Our starting design is a nanobody directed at an Hpt domain-containing protein from Treponema sp. The structures and binding effects here, however reasonable they look, are computed and have not been measured.

The target sequence: MTIRECYEKSGEDFNEVYERLLSEDRIIRFAIKFFETPEFSELEKALEEKNADAAFRAAHTFKGNALSMGFLVLAQKVSDIVELLRPRPSAEPGLDEALALFKDFKTEYERIKDIFQELQ

The starting nanobody: QVQLVESGGGLVQAGGSLRLSCAASGSISNIVLMGWYRQAPGKERELVAAIMLSFGATYYADSVKGRFTISRDNAKNTVYLQMNSLKPEDTAVYYCAASPAGRRPTYWGQGTQVTVSS

A model of the two together, with the target as the first chain:
């Protein structure tokens, strides 16, 4: 499967990332690196431990990484989690709501990761 | 919404060095890529170097690899281009660029002239 086919099957816009990165080889290298970073597992662990600060930092970093690689749909899903966890003086973090959204986000992340394992 | 302020251009002898700076301000939270393009007279604007704001990922035009280094100071929202072993072919107007995620337009600086004499 080509890098373009991986993006298209994932429901993401290959041309958006190509206009920014200008090279299929570069996109391939950085996509591999994206799935190697620890922020997904750090987010999962932090939510299991009810550690809102760690969960926020992991989610926020994951969002930035996803945006950079043109995973815009995936970035929006984690953005909803980021906003529930964002520190606010007047409110407690929405840990239960974030964990509920995480289940759908995890399903989508793992689906896309599996598609990119077929990258040639 | 995003302002880019470039500095560090000038006239330099072949083999010399210059350091360009680009400070970004405004609504910068959506910016995912910063970099440098250049345009010589009668030529198309071309990418020189870019840095993704994640992973520490950088990339360069083949013509500048090994001579130019892009770097970032996150605390100052500033990117730098260190240009070493300059050649007359590097003579161009250098533009800072900042690209938001999604299908939104790239922001451009005003440009700074780099002139490399023989």
């Amino acid at each position: 499967m080509t890098i373009r086919e991986c993006y298209e099957k994932s429901g993401e816009d290959f041309n958006e990332v190509y206009e920014r990165l200008l090279s299929e080889d570069r996109i391939i290298r950085f996509a591999i690196k994206f799935f190697e970073t620890p922020e997904f597992s750090e987010l999962e662990k932090a939510l299991e431990e009810k550690n809102a600060d760690a969960a926020f930092r992991a989610a926020h970093t994951f969002k930035g990484n996803a945006l950079s690689m043109g995973f815009l749909v995936l970035a929006q899903k984690v953005s909803d989690i980021v906003e529930l966890l964002r520190p606010r003086p007047s409110a407690e973090p929405g840990l239960d709501e974030a964990l509920a959204l995480f289940k759908d986000f995890k399903t989508e992340y793992e689906r896309i990761k599996d598609i990119f394992q077929e990258l040639q | 919404q995003v302002q880019l302020v470039e500095s560090g251009g000038g006239l330099v002898q072949a083999g010399g060095s210059l350091r360009l700076s680009c400070a970004a301000s405004g609504s910068i939270s959506n910016i995912v890529l910063m970099g440098w393009y250049r345009q010589a007279p009668g030529k198309e604007r071309e990418l020189v170097a870019a840095i993704m704001l994640s992973f520490g990922a950088t990339y360069y035009a083949d013509s500048v690899k090994g001579r130019f280094t892009i770097s970032r100071d996150n605390a100052k929202n500033t990117v730098y281009l260190q240009m070493n072993s300059l050649k007359p072919e590097d003579t161009a107007v250098y533009y800072c660029a900042a690209s938001p995620a999604g299908r939104r337009p790239t922001y451009w600086g005003q440009g700074t002239q780099v002139t490399v004499s023989s």

Numbering runs sequentially along each chain, and mutations are always in the binder. The nanobody sits against the target's helices. In CDR2, F55 nestles among target K33, F34, T37, N65 and M69, while M52, A57 and Y59 rest on the neighbouring surface around target L21 and F30. In CDR1, V32 and L33 lean on target R20, and CDR3 reaches target D13, E16, R20 and L67. Each round mutates the best design so far, which we call the parent sequence.

## Round 1: positions 54 and 101

We try S to G at position 54 with A to L at position 101, and predicted affinity is lower. In the parent, S54 hydrogen-bonds to target S68 and A101 touches target L67. Glycine gives up that hydroxyl, while leucine needs more room. The variant has no reliable placement, so we cannot see which matters.

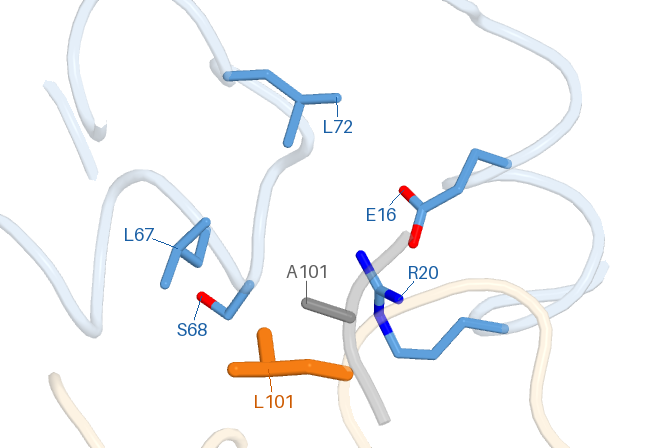
A to L at position 101 near target L67 and S68, with the old side chain gray, the new one orange and target residues blue. Each close-up shows one of several predicted models, with close polar atoms joined by dashes; the text counts only contacts that most of the models share.

## Round 2: positions 33 and 54

L to E at position 33, together with S to G at position 54, is predicted to be neutral. The binder shifts. Where L33 lay against target R20, E33 forms a salt bridge with target R26. G54 loses the hydrogen bond to target S68, and binder V32 trades its old partners for target G64. Gains and losses may cancel, and we keep the starting sequence.

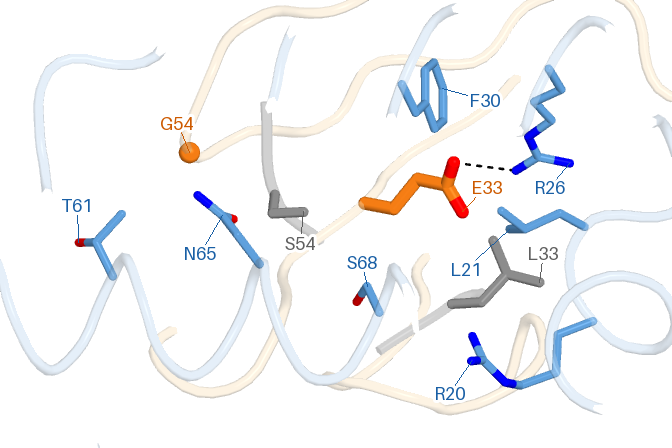
S to G at position 54 and L to E at position 33, with target R20, R26, N65 and S68.

## Round 3: positions 32 and 57

V to I at position 32 and A to S at position 57 give a large predicted loss. V32 fits against target R20, L67 and S68, and A57 against target F30. Extra bulk at the first site or polarity at the second could be responsible, but the new arrangement is uncertain.

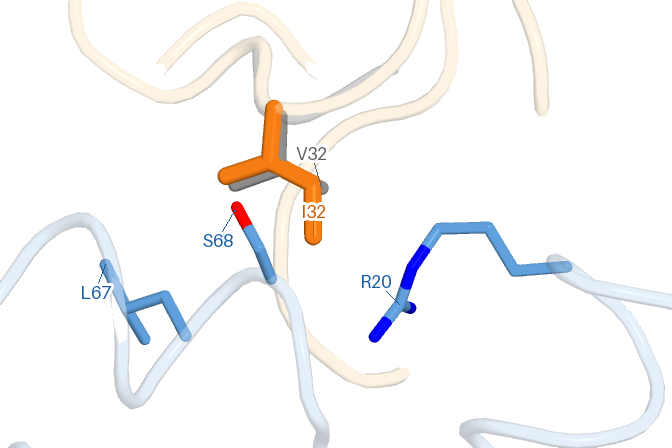
V to I at position 32, overlaid on the parent's pose, with target R20, L67 and S68.

## Round 4: positions 55 and 102

With F to N at position 55 and G to Y at position 102, the design ranks far lower. The model cannot place it with confidence. Asparagine probably fills the phenylalanine's largely hydrophobic pocket poorly, and tyrosine might disturb the backbone hydrogen bond from G102 to target E16.

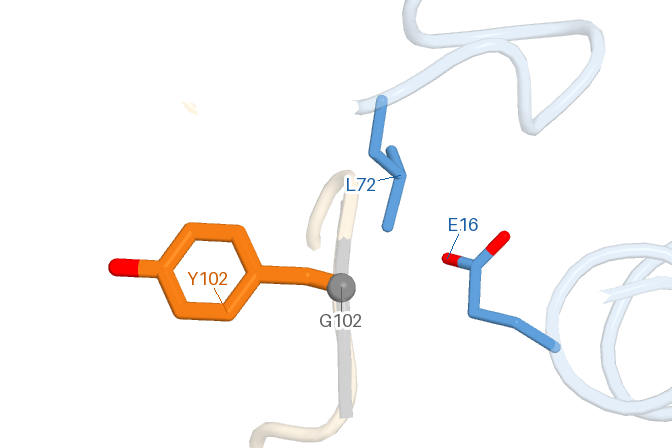
G to Y at position 102, overlaid on the parent's pose, with target E16 and L72.

## Round 5: positions 33 and 54

L to T at position 33 plus S to R at position 54 is predicted to be strongly deleterious. No dependable complex emerges. Threonine offers target R20 less surface than leucine does, and a long arginine may not fit where serine meets target N65 and S68.

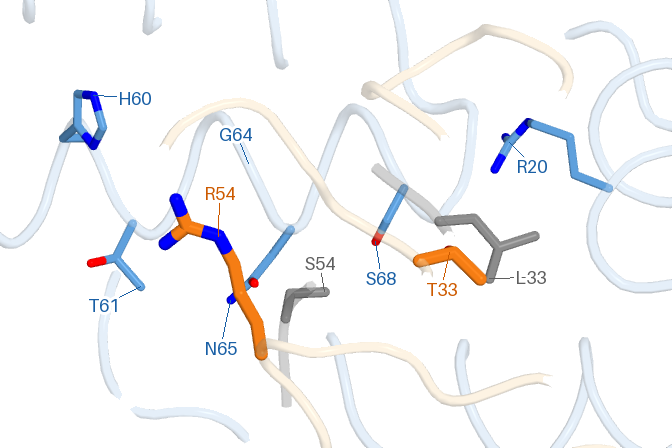
S to R at position 54 and L to T at position 33, with target R20, N65 and S68.

## Round 6: positions 33 and 54

Next come L to I at position 33 and S to Y at position 54, and predicted affinity is much lower. Isoleucine preserves the hydrophobic character beside target R20, so suspicion falls on the large ring near target N65. Without a settled pose, that remains an inference.

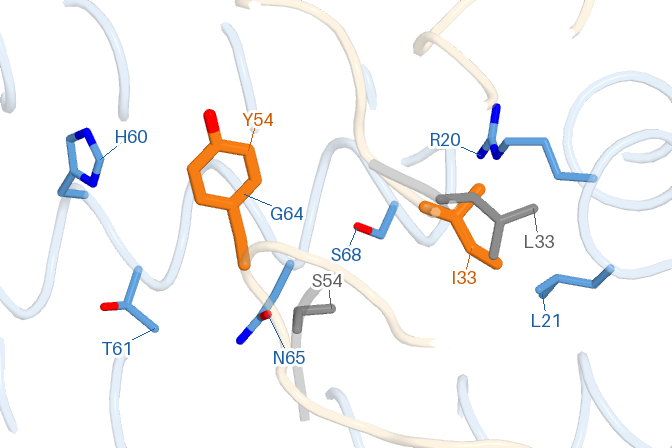
S to Y at position 54 and L to I at position 33, with target R20, G64, N65 and S68.

## Round 7: positions 55 and 59

F to I at position 55 with Y to L at position 59 is far less likely to bind, by the model. Its placement is unresolved. Both replacements are hydrophobic, but neither offers a flat ring, and leucine cannot reproduce the hydrogen bond from Y59 to the backbone of target R20.

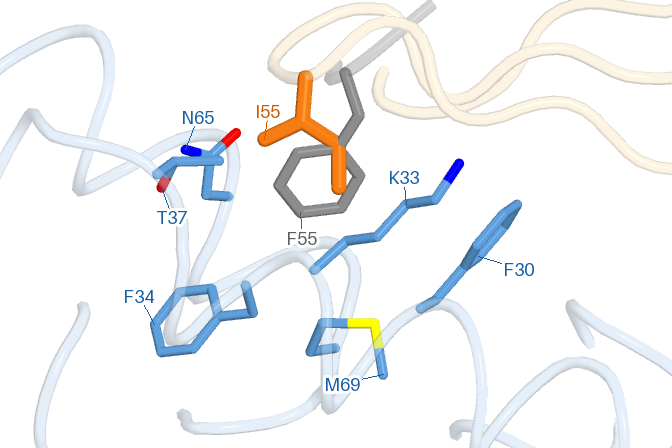
F to I at position 55, with target F30, K33, F34, T37, N65 and M69.

## Round 8: positions 55 and 102

For F to Y at position 55 and G to R at position 102, we see a large predicted loss. Tyrosine brings a hydroxyl into the pocket by target F34 and M69, and arginine adds bulk near target E16. With no trustworthy structure, either could be the cause.

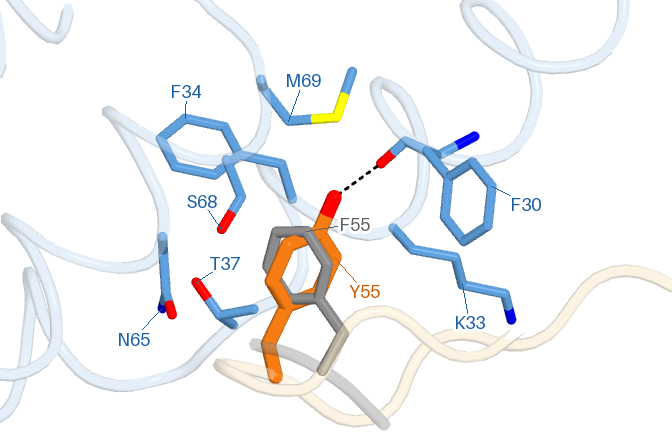
F to Y at position 55, with target K33, F34, N65 and M69.

## Round 9: positions 33, 54 and 101

Combining L to E at position 33, S to G at position 54 and A to L at position 101 is predicted to be beneficial. The binder shifts, and E33 leaves target R20 to form a salt bridge with target R26. G54 only grazes the surface, while L101 covers target S68 as well as L67. Binder F55 also picks up target F30, although V32 loses target R20 and L67.

This differs from round 2 only by the leucine and from round 1 only by the glutamate, so each helps in the company of the other mutations. Perhaps the salt bridge favors a position in which the leucine fits. All three enter the parent sequence.

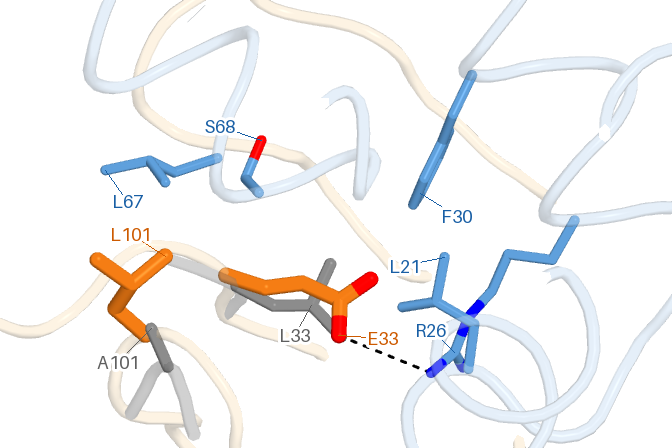
A to L at position 101 and L to E at position 33, with the old binder overlaid on the new pose beside target R26, L67 and S68.

## Round 10: positions 55, 59 and 102

F to T at position 55, Y to Q at position 59 and G to Y at position 102 rank far lower than the new parent. No clear binding mode appears. F55 and Y59 both lie against target F30, and smaller polar residues plausibly leave it poorly covered. G102 only brushes target R20, so its part is unclear.

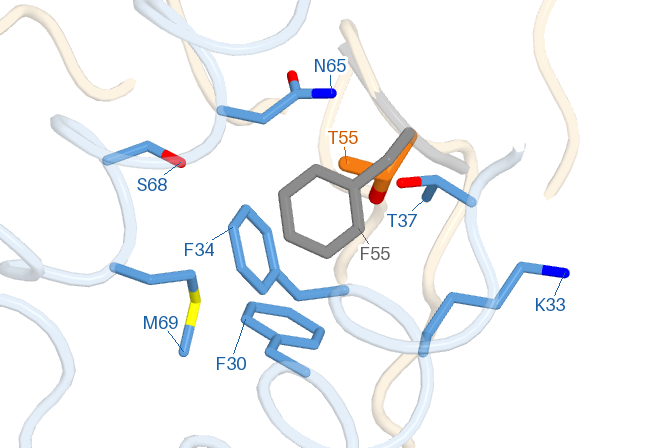
F to T at position 55, overlaid on the parent's pose, with target F30, F34 and M69.

## Round 11: positions 33, 103 and 104

Predicted affinity with E to L at position 33, R to Y at position 103 and R to K at position 104 is much lower. The pose is uncertain, but leucine cannot keep the salt bridge to target R26, echoing round 1. Lysine may also miss the hydrogen bond R104 makes to the backbone of target E19. R103 has little contact to lose.

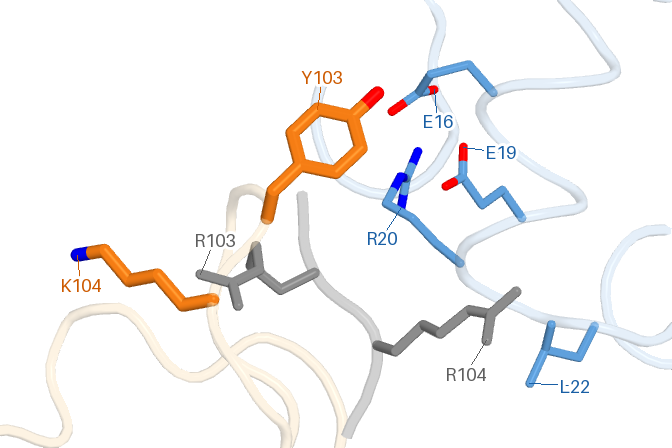
R to Y at position 103 and R to K at position 104, overlaid on the parent's pose, with target E19, R20 and L22.

## Round 12: positions 33 and 54

E to I at position 33 and G to Y at position 54 are predicted to be strongly deleterious. The model finds no convincing fit. Isoleucine removes the charge that pairs with target R26, and tyrosine probably crowds the spot where glycine skims target T61 and N65.

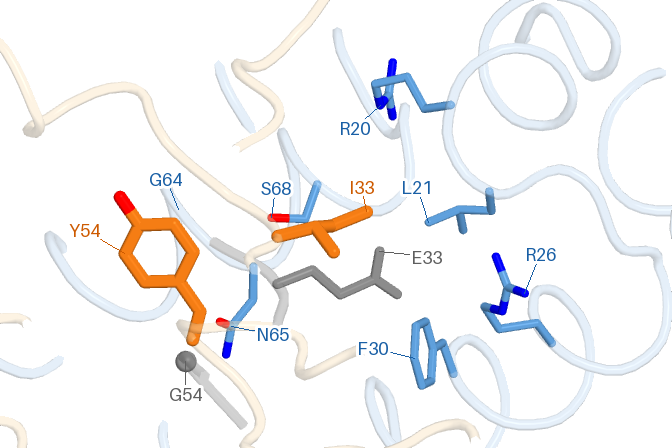
E to I at position 33 and G to Y at position 54, with target R26, G64 and N65.

## Round 13: positions 28 and 103

I to T at position 28 with R to Y at position 103 gives a predicted gain. The contacts do not explain it: neither residue at 28 steadily touches the target, and Y103, like the arginine, only brushes target R20. It does suggest that this tyrosine was not the main problem in round 11. We carry both forward.

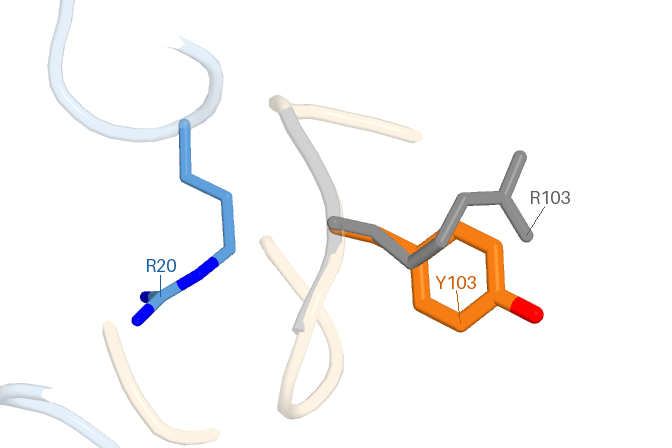
R to Y at position 103, beside target R20.

## Round 14: positions 50 and 54

A to M at position 50 and G to Y at position 54 make the design much less likely to bind, by the model. A50 sits just off target R26 and F30, and G54 just off target N65. We get no reliable structure, but such light contact may reflect gaps too narrow for large residues.

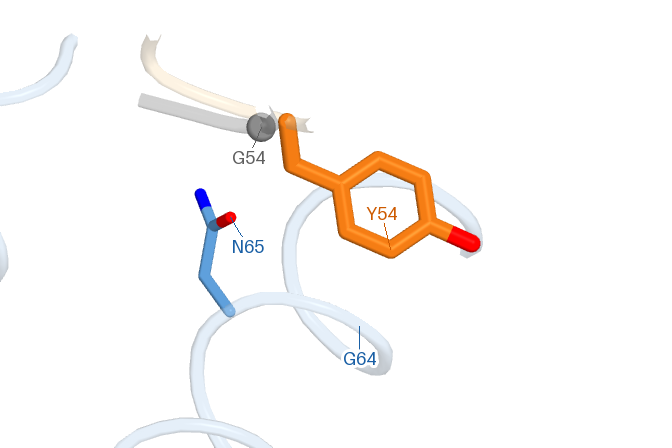
G to Y at position 54, with target G64 and N65.

## Round 15: positions 55 and 57

F to Y at position 55 with A to P at position 57 ranks far lower. Yet Y55 keeps the phenylalanine's neighbours and adds a hydrogen bond to the backbone of target F30, while P57, like alanine, touches target F30 and K33. The contacts alone do not account for the loss. Burying a hydroxyl may be costly, or proline may strain the loop.

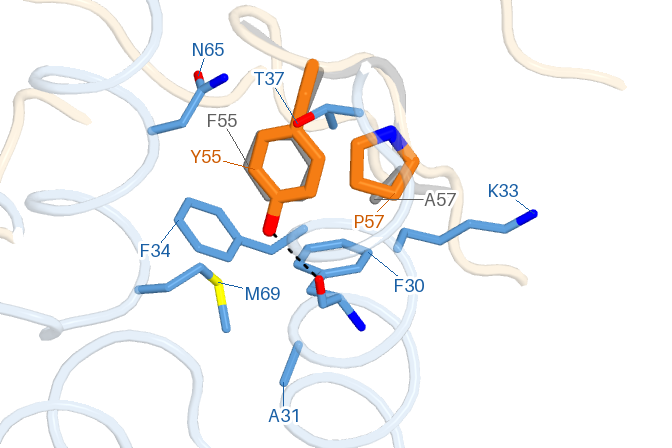
F to Y at position 55 and A to P at position 57, with target F30, K33, F34 and M69.

## Round 16: positions 54 and 101

G to L at position 54 and L to W at position 101 bring a large predicted loss. The complex is poorly defined. Leucine adds bulk beside target N65, and tryptophan may be too big for the place L101 occupies against target L67 and S68.

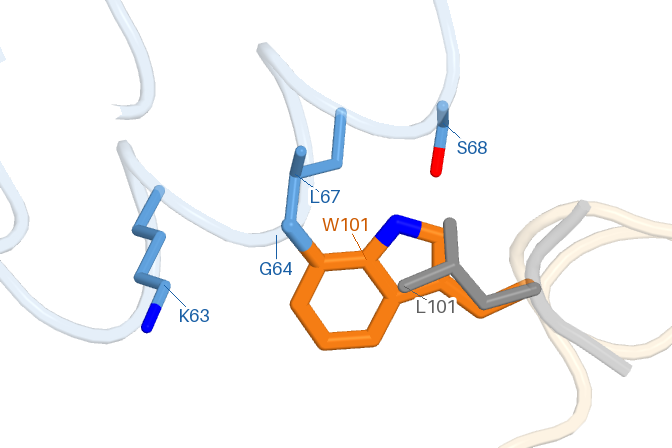
L to W at position 101, with target K63, G64, L67 and S68.

## Round 17: positions 33 and 104

With E to W at position 33 and R to E at position 104, predicted affinity is far lower. In the parent, E33 forms a salt bridge with target R26, and R104 with target E19. No firm pose emerges, but neither pairing can survive, and the new glutamate could repel target E19.

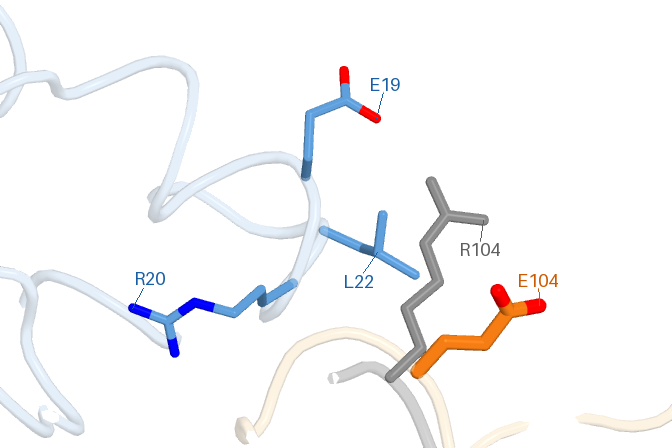
R to E at position 104, overlaid on the parent's pose, with target E19, R20 and L22.

## Round 18: positions 102 and 105

G to R at position 102 and P to G at position 105 are predicted to be beneficial. R102, like the glycine, only grazes target R20, and neither residue at 105 makes steady contact. Elsewhere, binder E33 settles against target L21, R26 and F30, while L101 loses target S68 and R104 loses target L22 and its hydrogen bond to the E19 backbone. The effect may be indirect, through the shape of CDR3. Both mutations join the parent sequence.

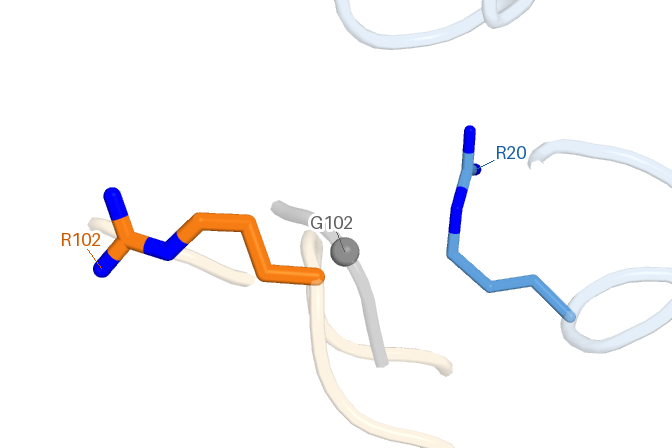
G to R at position 102, beside target R20.

## Round 19: positions 50 and 57

A to Q at position 50 with A to L at position 57 is predicted to be strongly deleterious. A50 lies near target R26 and F30, and A57 rests on target F30 and K33. The variant cannot be placed reliably, and larger side chains may hold the surfaces apart.

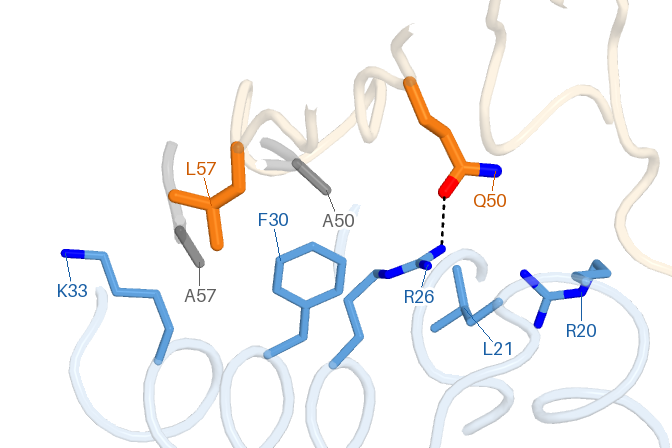
A to L at position 57 and A to Q at position 50, with target R26, F30 and K33.

## What this target wants

The best design comes from round 18 and carries the mutations of rounds 9, 13 and 18. It ranks far higher than the start, with a confidently modelled interface.

Its sequence: QVQLVESGGGLVQAGGSLRLSCAASGSTSNIVEMGWYRQAPGKERELVAAIMLGFGATYYADSVKGRFTISRDNAKNTVYLQMNSLKPEDTAVYYCAASPLRYRGTYWGQGTQVTVSS

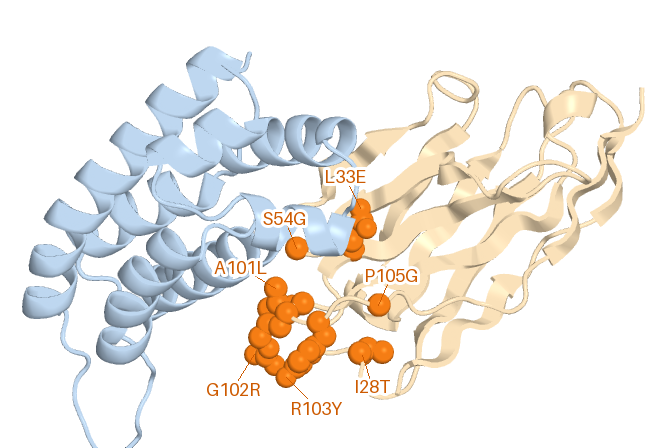
The final complex, with the target pale blue, the binder pale orange and side chains that differ from the start as orange spheres.

The predictions favor covering target F30 with binder M52, F55, A57 and Y59. Keep phenylalanine at 55, in the pocket lined by target F34 and M69, and tyrosine at 59, along target D25, R26 and R29. Every variant replacing either ranks far lower, though always with other mutations present.

They also favor glutamate at 33, paired with target R26, which binder Y37 hydrogen-bonds to and L47 leans on. Alongside that glutamate and G54, leucine at 101 suits target L67. Arginine at 104 stays against target E19.

Keep positions 50, 54 and 57 small, and avoid losing the charge at 33 or reversing it at 104. Finally, the predictions favor T28 with Y103 and R102 with G105, pairs that hardly touch the target and whose modelled benefit remains largely unexplained.